# Reading a minibinder interface with a calpain-like protein

A proline stands in a loop of the calpain-11-like protein from Schistocerca, just ahead of three consecutive arginines. This protein is the target for a 70-residue minibinder. All structures and binding outcomes here are computed predictions, not measurements.

Target sequence: MLPAQGDVKPFKENQIYEELQEQCLKNGCNFEDPEFPACASSLAVATRGLNIEWKRPKDITNGAVFFMDASPSDVIQGDLDDCWFLAPAAFLTQKPDLFSFVVPSNQDIESGILHFRFWQEDEGLWVDVVIDDRLPAQQDEITGNWNLIYARPGQDQQYWCPLLEKAFAKLNESYNNLNGANVSEGLQCLTSYKCQEVEIYEDNLNEILNVITEGGKNGSFMGFNVKHTSPEFRRRHIYTIGEVYHDDSDGTCWLKIQGASDSFAGSIGLDTRTPPSELSAENELWLPVDEFCGIGEILFVSHS

Starting binder: MDIEKLYKRFLEKKQIQGQEELAEKISEEEFREEAEKYLEEYSREDWDEVAEDYVFYDVVDVIFDVIERQ

Predicted complex (target, then binder):
């Protein structure tokens, strides 16, 4: 059940989105956030030698938009160890009512001002975080193009995800503070949901199958990490299970695997599996559950 | 695959992540040895067709394993 509008508190007392938006329109200017400025302090890292500038989406990408249609493939991780947040963000795209609450669709991107909502477990409430749309970018020395250094724009030049990441950085006082946390914390911030953690062993396949089957029926977040890096999976990354398919013909069970953070722009044929013909859609990774139990380390399943 | 390019990108990544101290725990020679070991373990034809970013992130994970074992 979604929270009422009146239950959302401003993260900064002096930053009410509607009031700041009105001021920007009245003054004919783009918002510049004094509480999270476009400078090195908001990164909290040394930038010497990196040629970093803060750019608004319209100055990076022709046809840049805030939002068109959200899907998990619009969540693309950059050079930040924040998959613990981005994997839940990808899941959020599959929850339209909650997504539009966390990522309000009726925003004034033209004034360069955005706002996003996060759950604060310690306070038991949602906070509204206001930002400007300036994002840290590096210039490619050969092409002269600017590329975001953290989360990248999604399909159709959508900038909602990089901007959501910035708002979360502001909530946590810097981009640097987003490095490394538990995925259950990221999920909680975006949904207020709790996570169950289940260790994956070679011999607990039936338990894992039951948990995943129930999670699939409930529309739960289902994430996992792997024990070892391979060409298909990185150990320090969270992958998600999007679908569960039971093949009645031979009794096998297949899991649709999605990665939120890959900057890999397309399939180039690393998949060596031969899934059932019903599942042979191009660019989809399907993994049999017995193979999944051989590679996975921890399964994360949400409870609403 | 150009290991020197991967190493430079690794150093830049650790700088923008505020993790320069972790990068100092591995020398360029150690980085090269472990990156080459990983790439040889998997077919090089596969790597020629994979996006550079994917290879880079795989190598970074392997390097973190080396650092953690220290």
């Amino acid at each position: 059940m979604l929270p009422a509008q009146g239950d959302v508190k401003p993260f900064k007392e002096n930053q009410i989105y509607e009031e700041l938006q009105e001021q920007c329109l009245k003054n004919g200017c783009n918002f510049e956030d004094p509480e999270f400025p476009a400078c090195a302090s908001s990164l909290a890292v040394a930038t010497r030698g990196l040629n970093i500038e803060w750019k608004r989406p319209k100055d990076i990408t022709n046809g840049a938009v805030f939002f068109m249609d959200a899907s998990p493939s619009d969540v693309i991780q950059g050079d930040l160890d924040d998959c613990w947040f981005l994997a839940p963000a990808a899941f959020l795209t599959q929850k339209p009512d909650l997504f539009s609450f966390v990522v309000p669709s009726n925003q004034d991107i033209e004034s360069g001002i955005l706002h996003f909502r996060f759950w604060q477990e310690d306070e038991g409430l949602w906070v509204d975080v206001v930002i400007d749309d300036r994002l840290p970018a590096q210039q490619d020395e050969i092409t002269g193009n600017w590329n975001l250094i953290y989360a990248r724009p999604g399909q159709d030049q959508q900038y909602w995800c990089p901007l959501l990441e910035k708002a979360f950085a502001k909530l946590n006082e810097s981009y640097n503070n987003l490095n490394g946390a538990n995925v259950s914390e990221g999920l909680q911030c975006l949904t207020s949901y709790k996570c169950q953690e289940v260790e994956i062993y070679e011999d607990n396949l039936n338990e894992i199958l039951n948990v995943i089957t129930e999670g699939g029926k409930n529309g739960s977040f289902m994430g996992f990490n792997v024990k070892h890096t391979s060409p298909e999976f990185r150990r320090r990354h969270i992958y998600t299970i999007g679908e569960v398919y039971h093949d009645d013909s031979d009794g096998t069970c297949w899991l649709k695997i999605q990665g939120a953070s890959d900057s890999f722009a397309g399939s180039i044929g690393l998949d060596t599996r031969t899934p059932p013909s019903e599942l042979s859609a191009e660019n989809e990774l399907w993994l049999p559950v017995d193979e999944f139990c051989g590679i996975g380390e921890i399964l994360f399943v949400s409870h609403s | 695959m150009d290991i020197e390019k991967l190493y430079k990108r690794f150093l830049e990544k650790k700088q923008i992540q505020g993790q320069e101290e972790l990068a100092e725990k591995i020398s360029e020679e150690e980085f090269r040895e472990e990156a080459e070991k990983y790439l040889e373990e998997y077919s090089r034809e596969d790597w020629d067709e994979v996006a550079e970013d994917y290879v880079f992130y795989d190598v970074v994970d392997v390097i973190f394993d080396v650092i953690e074992r220290q």

That proline is Pro231. The binder's helix 4 lies along its loop, from target Thr229 to Arg236, while helix 1 meets target Leu50 and the acidic pair Asp79 and Asp81. Each round alters the running best, initially the starting binder, and is judged against it. Changes carry forward only when they improve the prediction.

## The proline loop and the acidic pair

Binder Asp58, in helix 4, only grazes target Thr229, Ser230, Pro231 and Arg234. What would you predict D58E does to target engagement?

Probably no change in engagement. The longer glutamate rests against Pro231, but binder Trp47 loses that contact and binder Ile16 leaves target Asp79, so gains and losses may cancel.

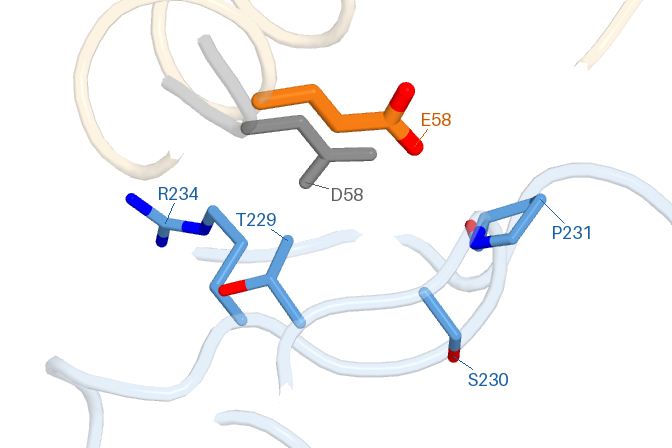
D58E beside target Thr229, Ser230, Pro231 and Arg234, with the old side chain gray, the new one orange and target residues blue. In every panel, a dashed line is a polar contact in that particular model; the text follows the consensus of the predictions, so the two can differ.

Binder Ala51 sits in a loop without any lasting target contact. Is A51K a help, a hindrance, or neither for binding?

Neither, really, in the prediction. The lysine merely brushes target Asp262, probably too lightly for their opposite charges to matter.

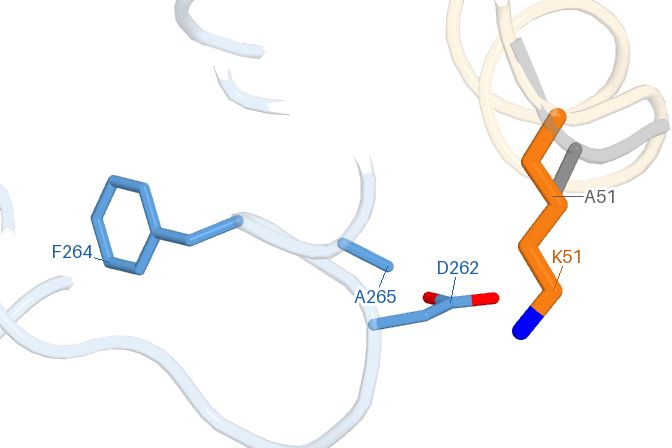
A51K with target Asp262, Phe264 and Ala265.

Binder Gln17, in helix 1, lies against target Asp79 and Asn179, hydrogen-bonding to Asp81 and, through its backbone, to Asn179. Does the Q17L variant lose affinity?

Yes, predicted affinity is lost. No reliable pose emerges to show new contacts, but leucine cannot form side-chain hydrogen bonds and plausibly suits this polar patch poorly.

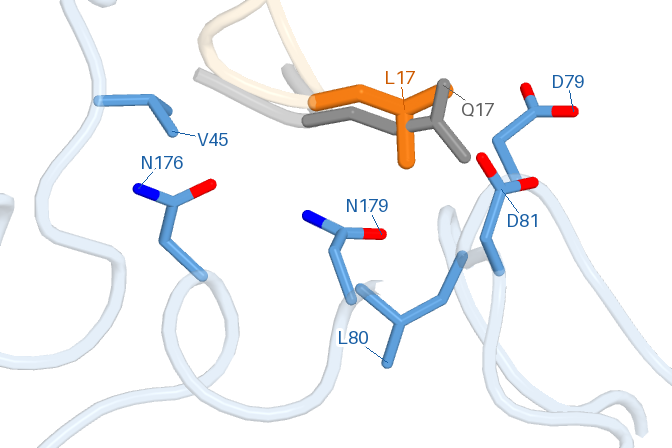
Q17L among target Asp79, Leu80, Asp81 and Asn179.

Binder Tyr54, in helix 4, hydrogen-bonds to the target backbone at Pro231 and Glu232 and touches Pro231, Asp262, Phe264 and Leu270. What consequence do you expect from Y54F?

Engagement is expected to stay about the same. Phenylalanine keeps only the packing against Pro231, which suggests that the hydroxyl's bonds are dispensable.

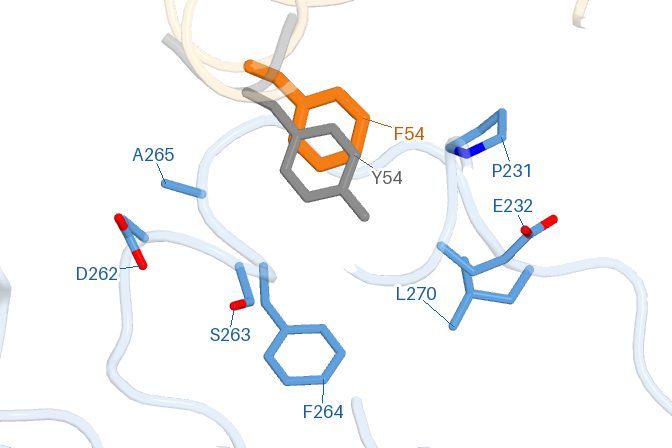
Y54F with target Pro231, Glu232, Asp262, Phe264 and Leu270.

Binder Glu45, a loop residue, has no settled partner on the target. What is your verdict on E45V: help, hindrance, or neither?

A large predicted help, and this variant becomes the running best. The new valine nestles against target Pro231. A nonpolar side chain probably suits the proline ring better than a carboxylate, which prefers to stay in water.

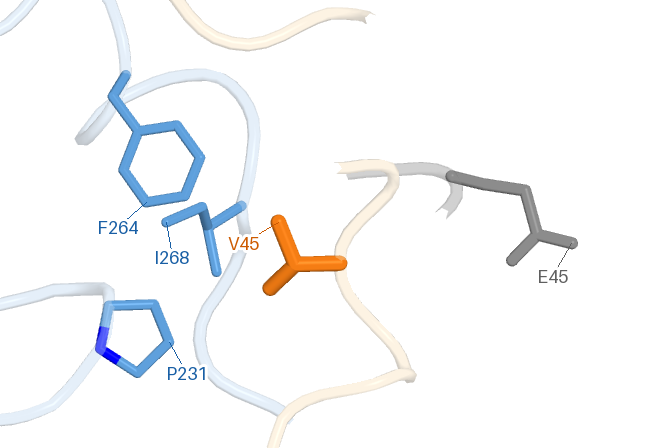
E45V near target Pro231, Phe264 and Ile268, with the old binder laid onto the new pose.

Binder Arg9, in helix 1, only just reaches target Asp79. Does R9K cost affinity?

No, predicted affinity is preserved. Lysine finds no regular partner. Elsewhere, binder Glu12 gains a hydrogen bond to target Gln138, while binder Lys13 nears the like-charged target Arg152, effects that may offset each other.

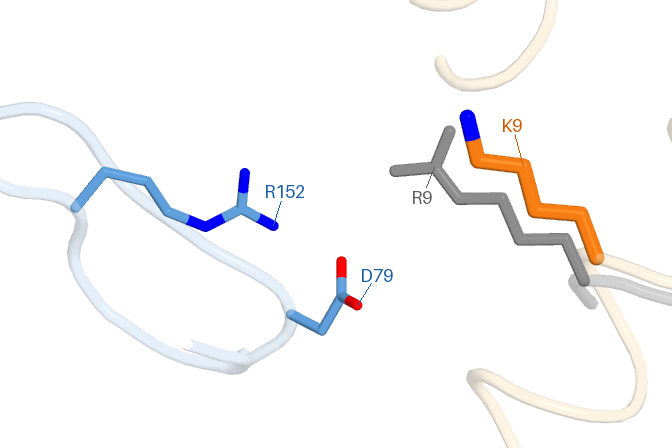
R9K with target Asp79 and Arg152.

## The leucine patch and the arginine run

Binder Glu12, in helix 1, leans on target Leu50, and binder Glu68, in helix 4, forms salt bridges with target Arg235 and Arg236. How would you expect E12L+E68R to affect engagement?

Much weaker engagement is predicted, with no dependable pose. Placing an arginine beside two target arginines likely turns attraction into repulsion, although this round cannot separate the two changes.

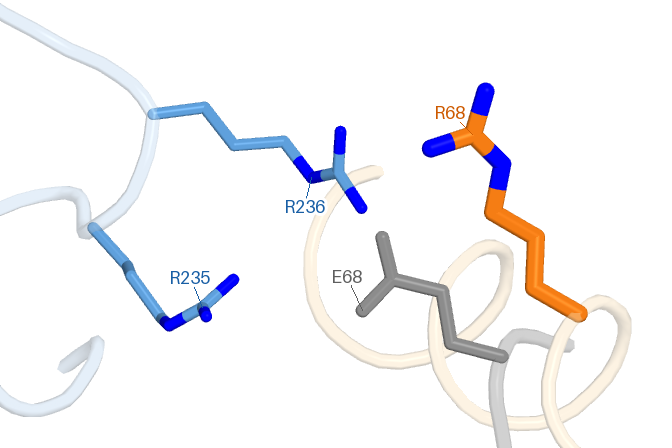
E68R facing target Arg235 and Arg236.

In the running best, binder Glu12 still touches target Leu50, and binder Asp58 now forms a salt bridge with target Arg234. Does E12V+D58Q help binding, hinder it, or do neither?

It helps in the prediction, and both changes carry forward. Val12 offers Leu50 a nonpolar partner, while Gln58 hydrogen-bonds to the backbone of target Ser230 and contacts Pro231. Either could account for the gain, since neither is tested alone.

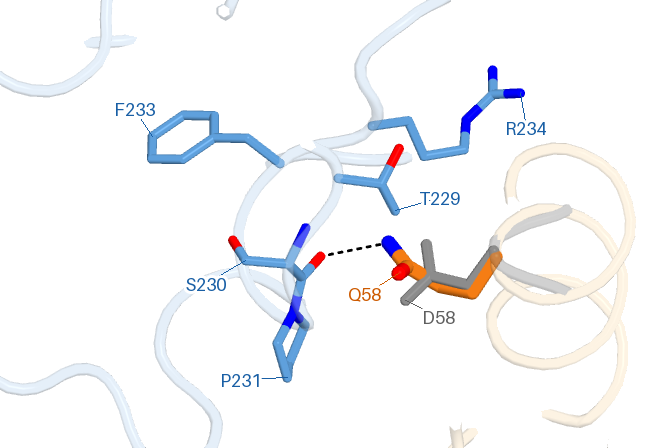
D58Q with target Thr229, Ser230, Pro231, Phe233 and Arg234.

Binder Asp61, in helix 4, hydrogen-bonds to target Thr229 and the backbone of Arg235 and Arg236, and forms a salt bridge with Arg234. Does the D61S variant lose affinity?

No, it gains predicted affinity and becomes the running best. Serine gives up the salt bridge but keeps hydrogen bonds to Thr229, the Arg235 backbone and, through its own backbone, Arg236. Binder Val45 also reaches target Leu270. A compact polar group may fit this loop more comfortably.

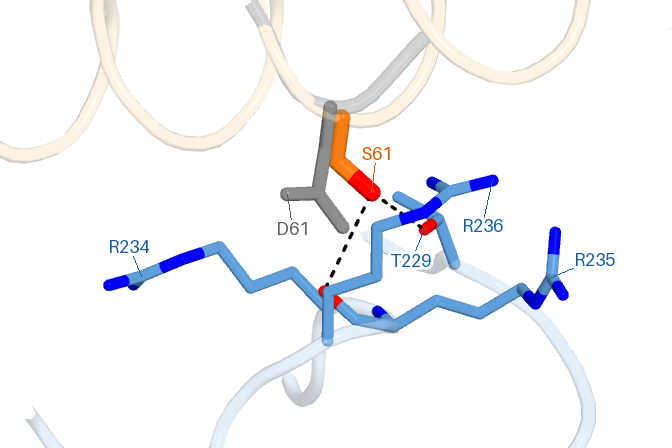
D61S beside target Thr229, Arg234, Arg235 and Arg236.

## Around target Pro231, Arg152 and Leu50

Binder Tyr42, in a loop, rests on target Pro231. What do you predict for engagement after Y42F?

Probably no change. Phenylalanine makes the same contact, so the ring appears sufficient without its hydroxyl.

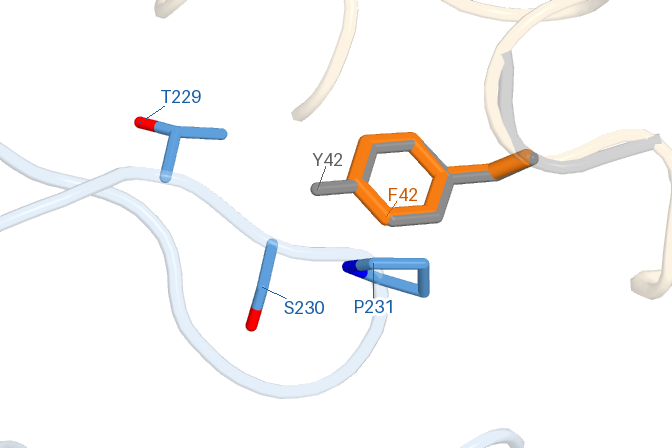
Y42F with target Thr229, Ser230 and Pro231.

Binder Asp53, in helix 4, forms a salt bridge with target Arg152. Would you call D53L a help, a hindrance, or neither?

A large hindrance to predicted binding. Leucine has no persistent target contact, and new packing between binder Tyr54 and target Phe264 does not make up the loss. The charge pair is probably an important anchor.

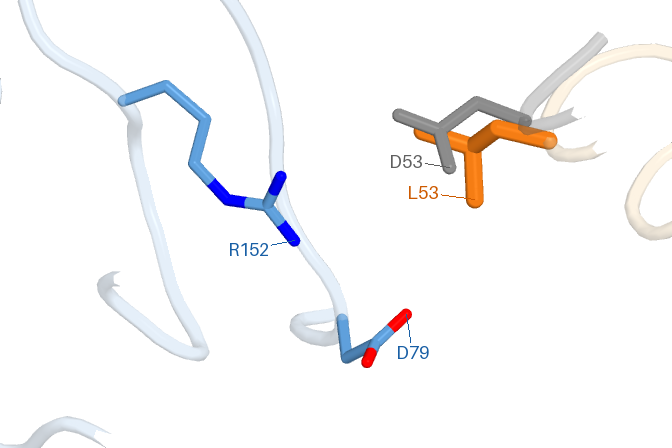
D53L near target Asp79 and Arg152.

In helix 1, binder Val12 touches target Leu50 and binder Lys13 forms a salt bridge with target Asp81. Is affinity lost with V12L+K13F?

No, computed affinity holds. Leu12 only skims Leu50, Phe13 lies against target Asp79, and binder Gln17 loses hydrogen bonds to Asp81 and Asn179. The contacts do not readily explain why these losses are tolerated.

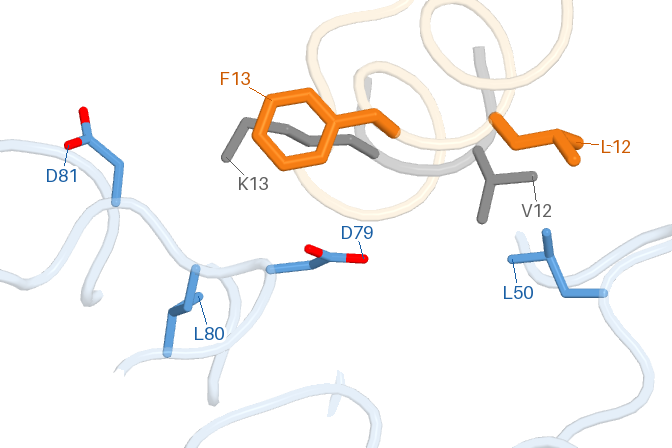
V12L+K13F with target Leu50, Asp79, Leu80 and Asp81.

Binder Gln15, in helix 1, hydrogen-bonds to the target backbone at Ala46 and Arg48 and touches Leu50. Binder Tyr38, in helix 3, meets target Thr229 and bonds to the Ser230 backbone. What should Q15F+Y38Q do to engagement?

The modelled engagement is far weaker, and the binder has no trustworthy placement. Losing the amide at position 15, the ring at position 38, or both could be responsible.

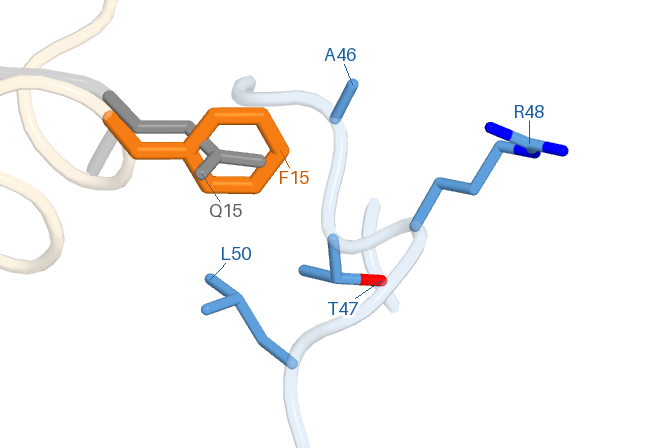
Q15F beside target Ala46, Thr47, Arg48 and Leu50.

## The proline loop and its nonpolar neighbours

Binder Arg9 now forms a salt bridge with target Asp79, while binder Tyr54 bonds to the backbone of target Pro231 and touches Ser263 and Ile268. Is R9H+Y54L a help, a hindrance, or neither?

A predicted hindrance. His9 hydrogen-bonds to Asp79, and Leu54 settles against target Phe264. Histidine's weaker charge or leucine's shorter reach might be the cause, but the paired changes leave this unresolved.

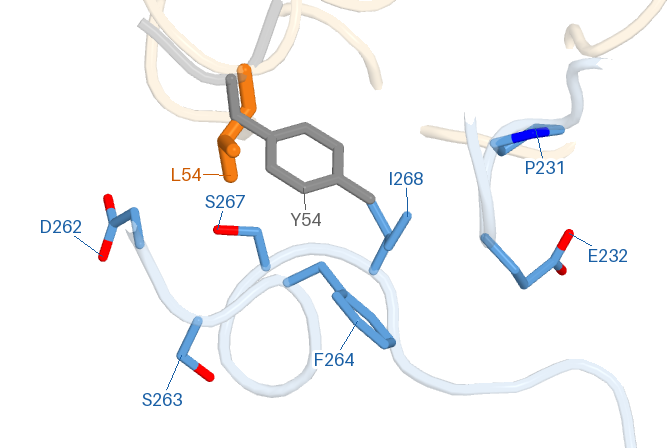
Y54L with target Pro231, Ser263, Phe264 and Ile268.

Binder Tyr38 retains its contacts with target Thr229 and Ser230, and binder Phe64, in helix 4, lies against target Arg236. Does Y38F+F64E give up affinity?

No, predicted affinity rises, and both changes join the running best. Phe38 packs against Thr229 and Ser230 without the hydrogen bond. Glu64 forms a salt bridge with Arg236, though it also approaches the negative target Asp81. Charge pairing and ring packing are both plausible contributors, and neither is isolated.

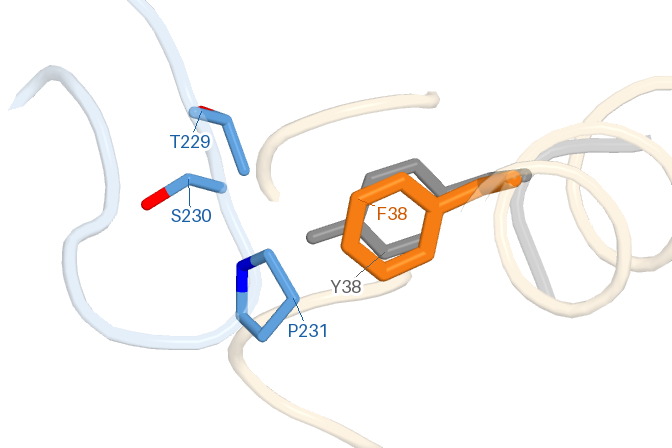
Y38F with target Thr229, Ser230 and Pro231.

Binder Val45 now touches both target Pro231 and Ile268. What consequence would you predict for V45A?

Probably weaker engagement. Alanine keeps the predicted contact with Pro231 but falls short of Ile268. Since valine also outranks glutamate, this position seems to need both nonpolar character and enough bulk.

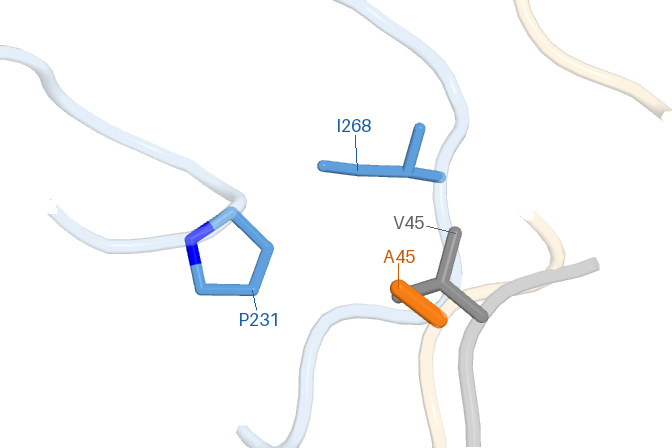
V45A beside target Pro231 and Ile268.

Binder Tyr54 now bonds to the target backbone at Pro231 and Glu232 and contacts Ser261, Phe264 and Ile268. How do you judge Y54R: help, hindrance, or neither?

Neither, really, as computed. Arginine keeps the backbone bonds and the Phe264 contact. With phenylalanine also tolerated earlier, a large side chain ending in a flat group may be enough here.

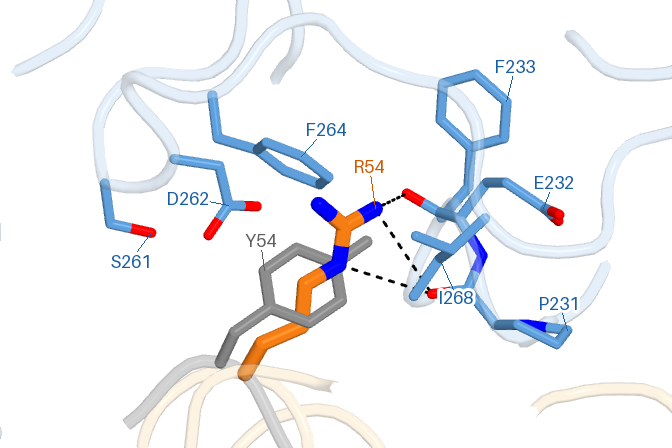
Y54R among target Pro231, Glu232, Ser261, Phe264 and Ile268.

## The whole interface

The overall best carries E12V+Y38F+E45V+D58Q+D61S+F64E. It ranks far above the starting binder, and its interface is predicted with confidence.

Final binder: MDIEKLYKRFLVKKQIQGQEELAEKISEEEFREEAEKFLEEYSRVDWDEVAEDYVFYQVVSVIEDVIERQ

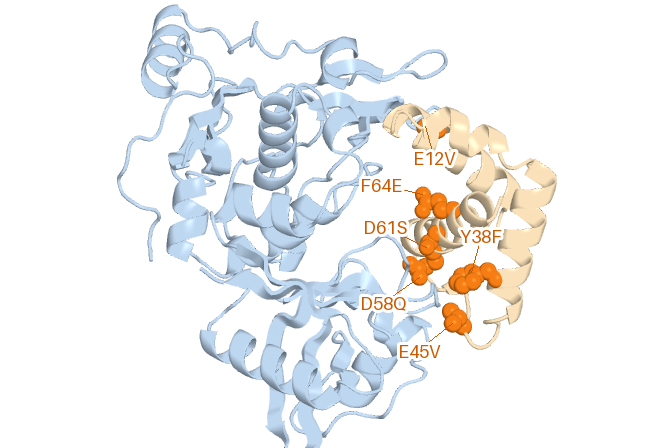
The final complex, with the target pale blue, the binder pale orange and side chains that differ from the start as orange spheres.

Around target Pro231 and Ile268, the predictions favor nonpolar packing, most clearly from valine at binder position 45. Either tyrosine or phenylalanine serves at binder position 42, and position 54 accepts both as well as arginine. Along the same target loop, they favor a small, polar serine at binder position 61. Binder Phe38 and Gln58 also fit there, as Val12 does against target Leu50, though support for these comes only from paired changes.

At the charged patches, the favored design supplies complementary partners. Binder Asp53 is worth keeping for target Arg152, although their salt bridge is not evident in the final model. Acids at binder positions 64, 65 and 68 face the target's arginine run, while binder Gln15 and Gln17 give helix 1 its hydrogen bonds to the target's Ala46 and Arg48 backbone and to Asp81.

The predictions discourage leucine at binder positions 17 and 53, and glutamate or alanine at 45. Less certainly, because the changes come in pairs, they warn against a positive charge at 68, removing the amide at 15 or the ring at 38, and combining histidine at 9 with leucine at 54.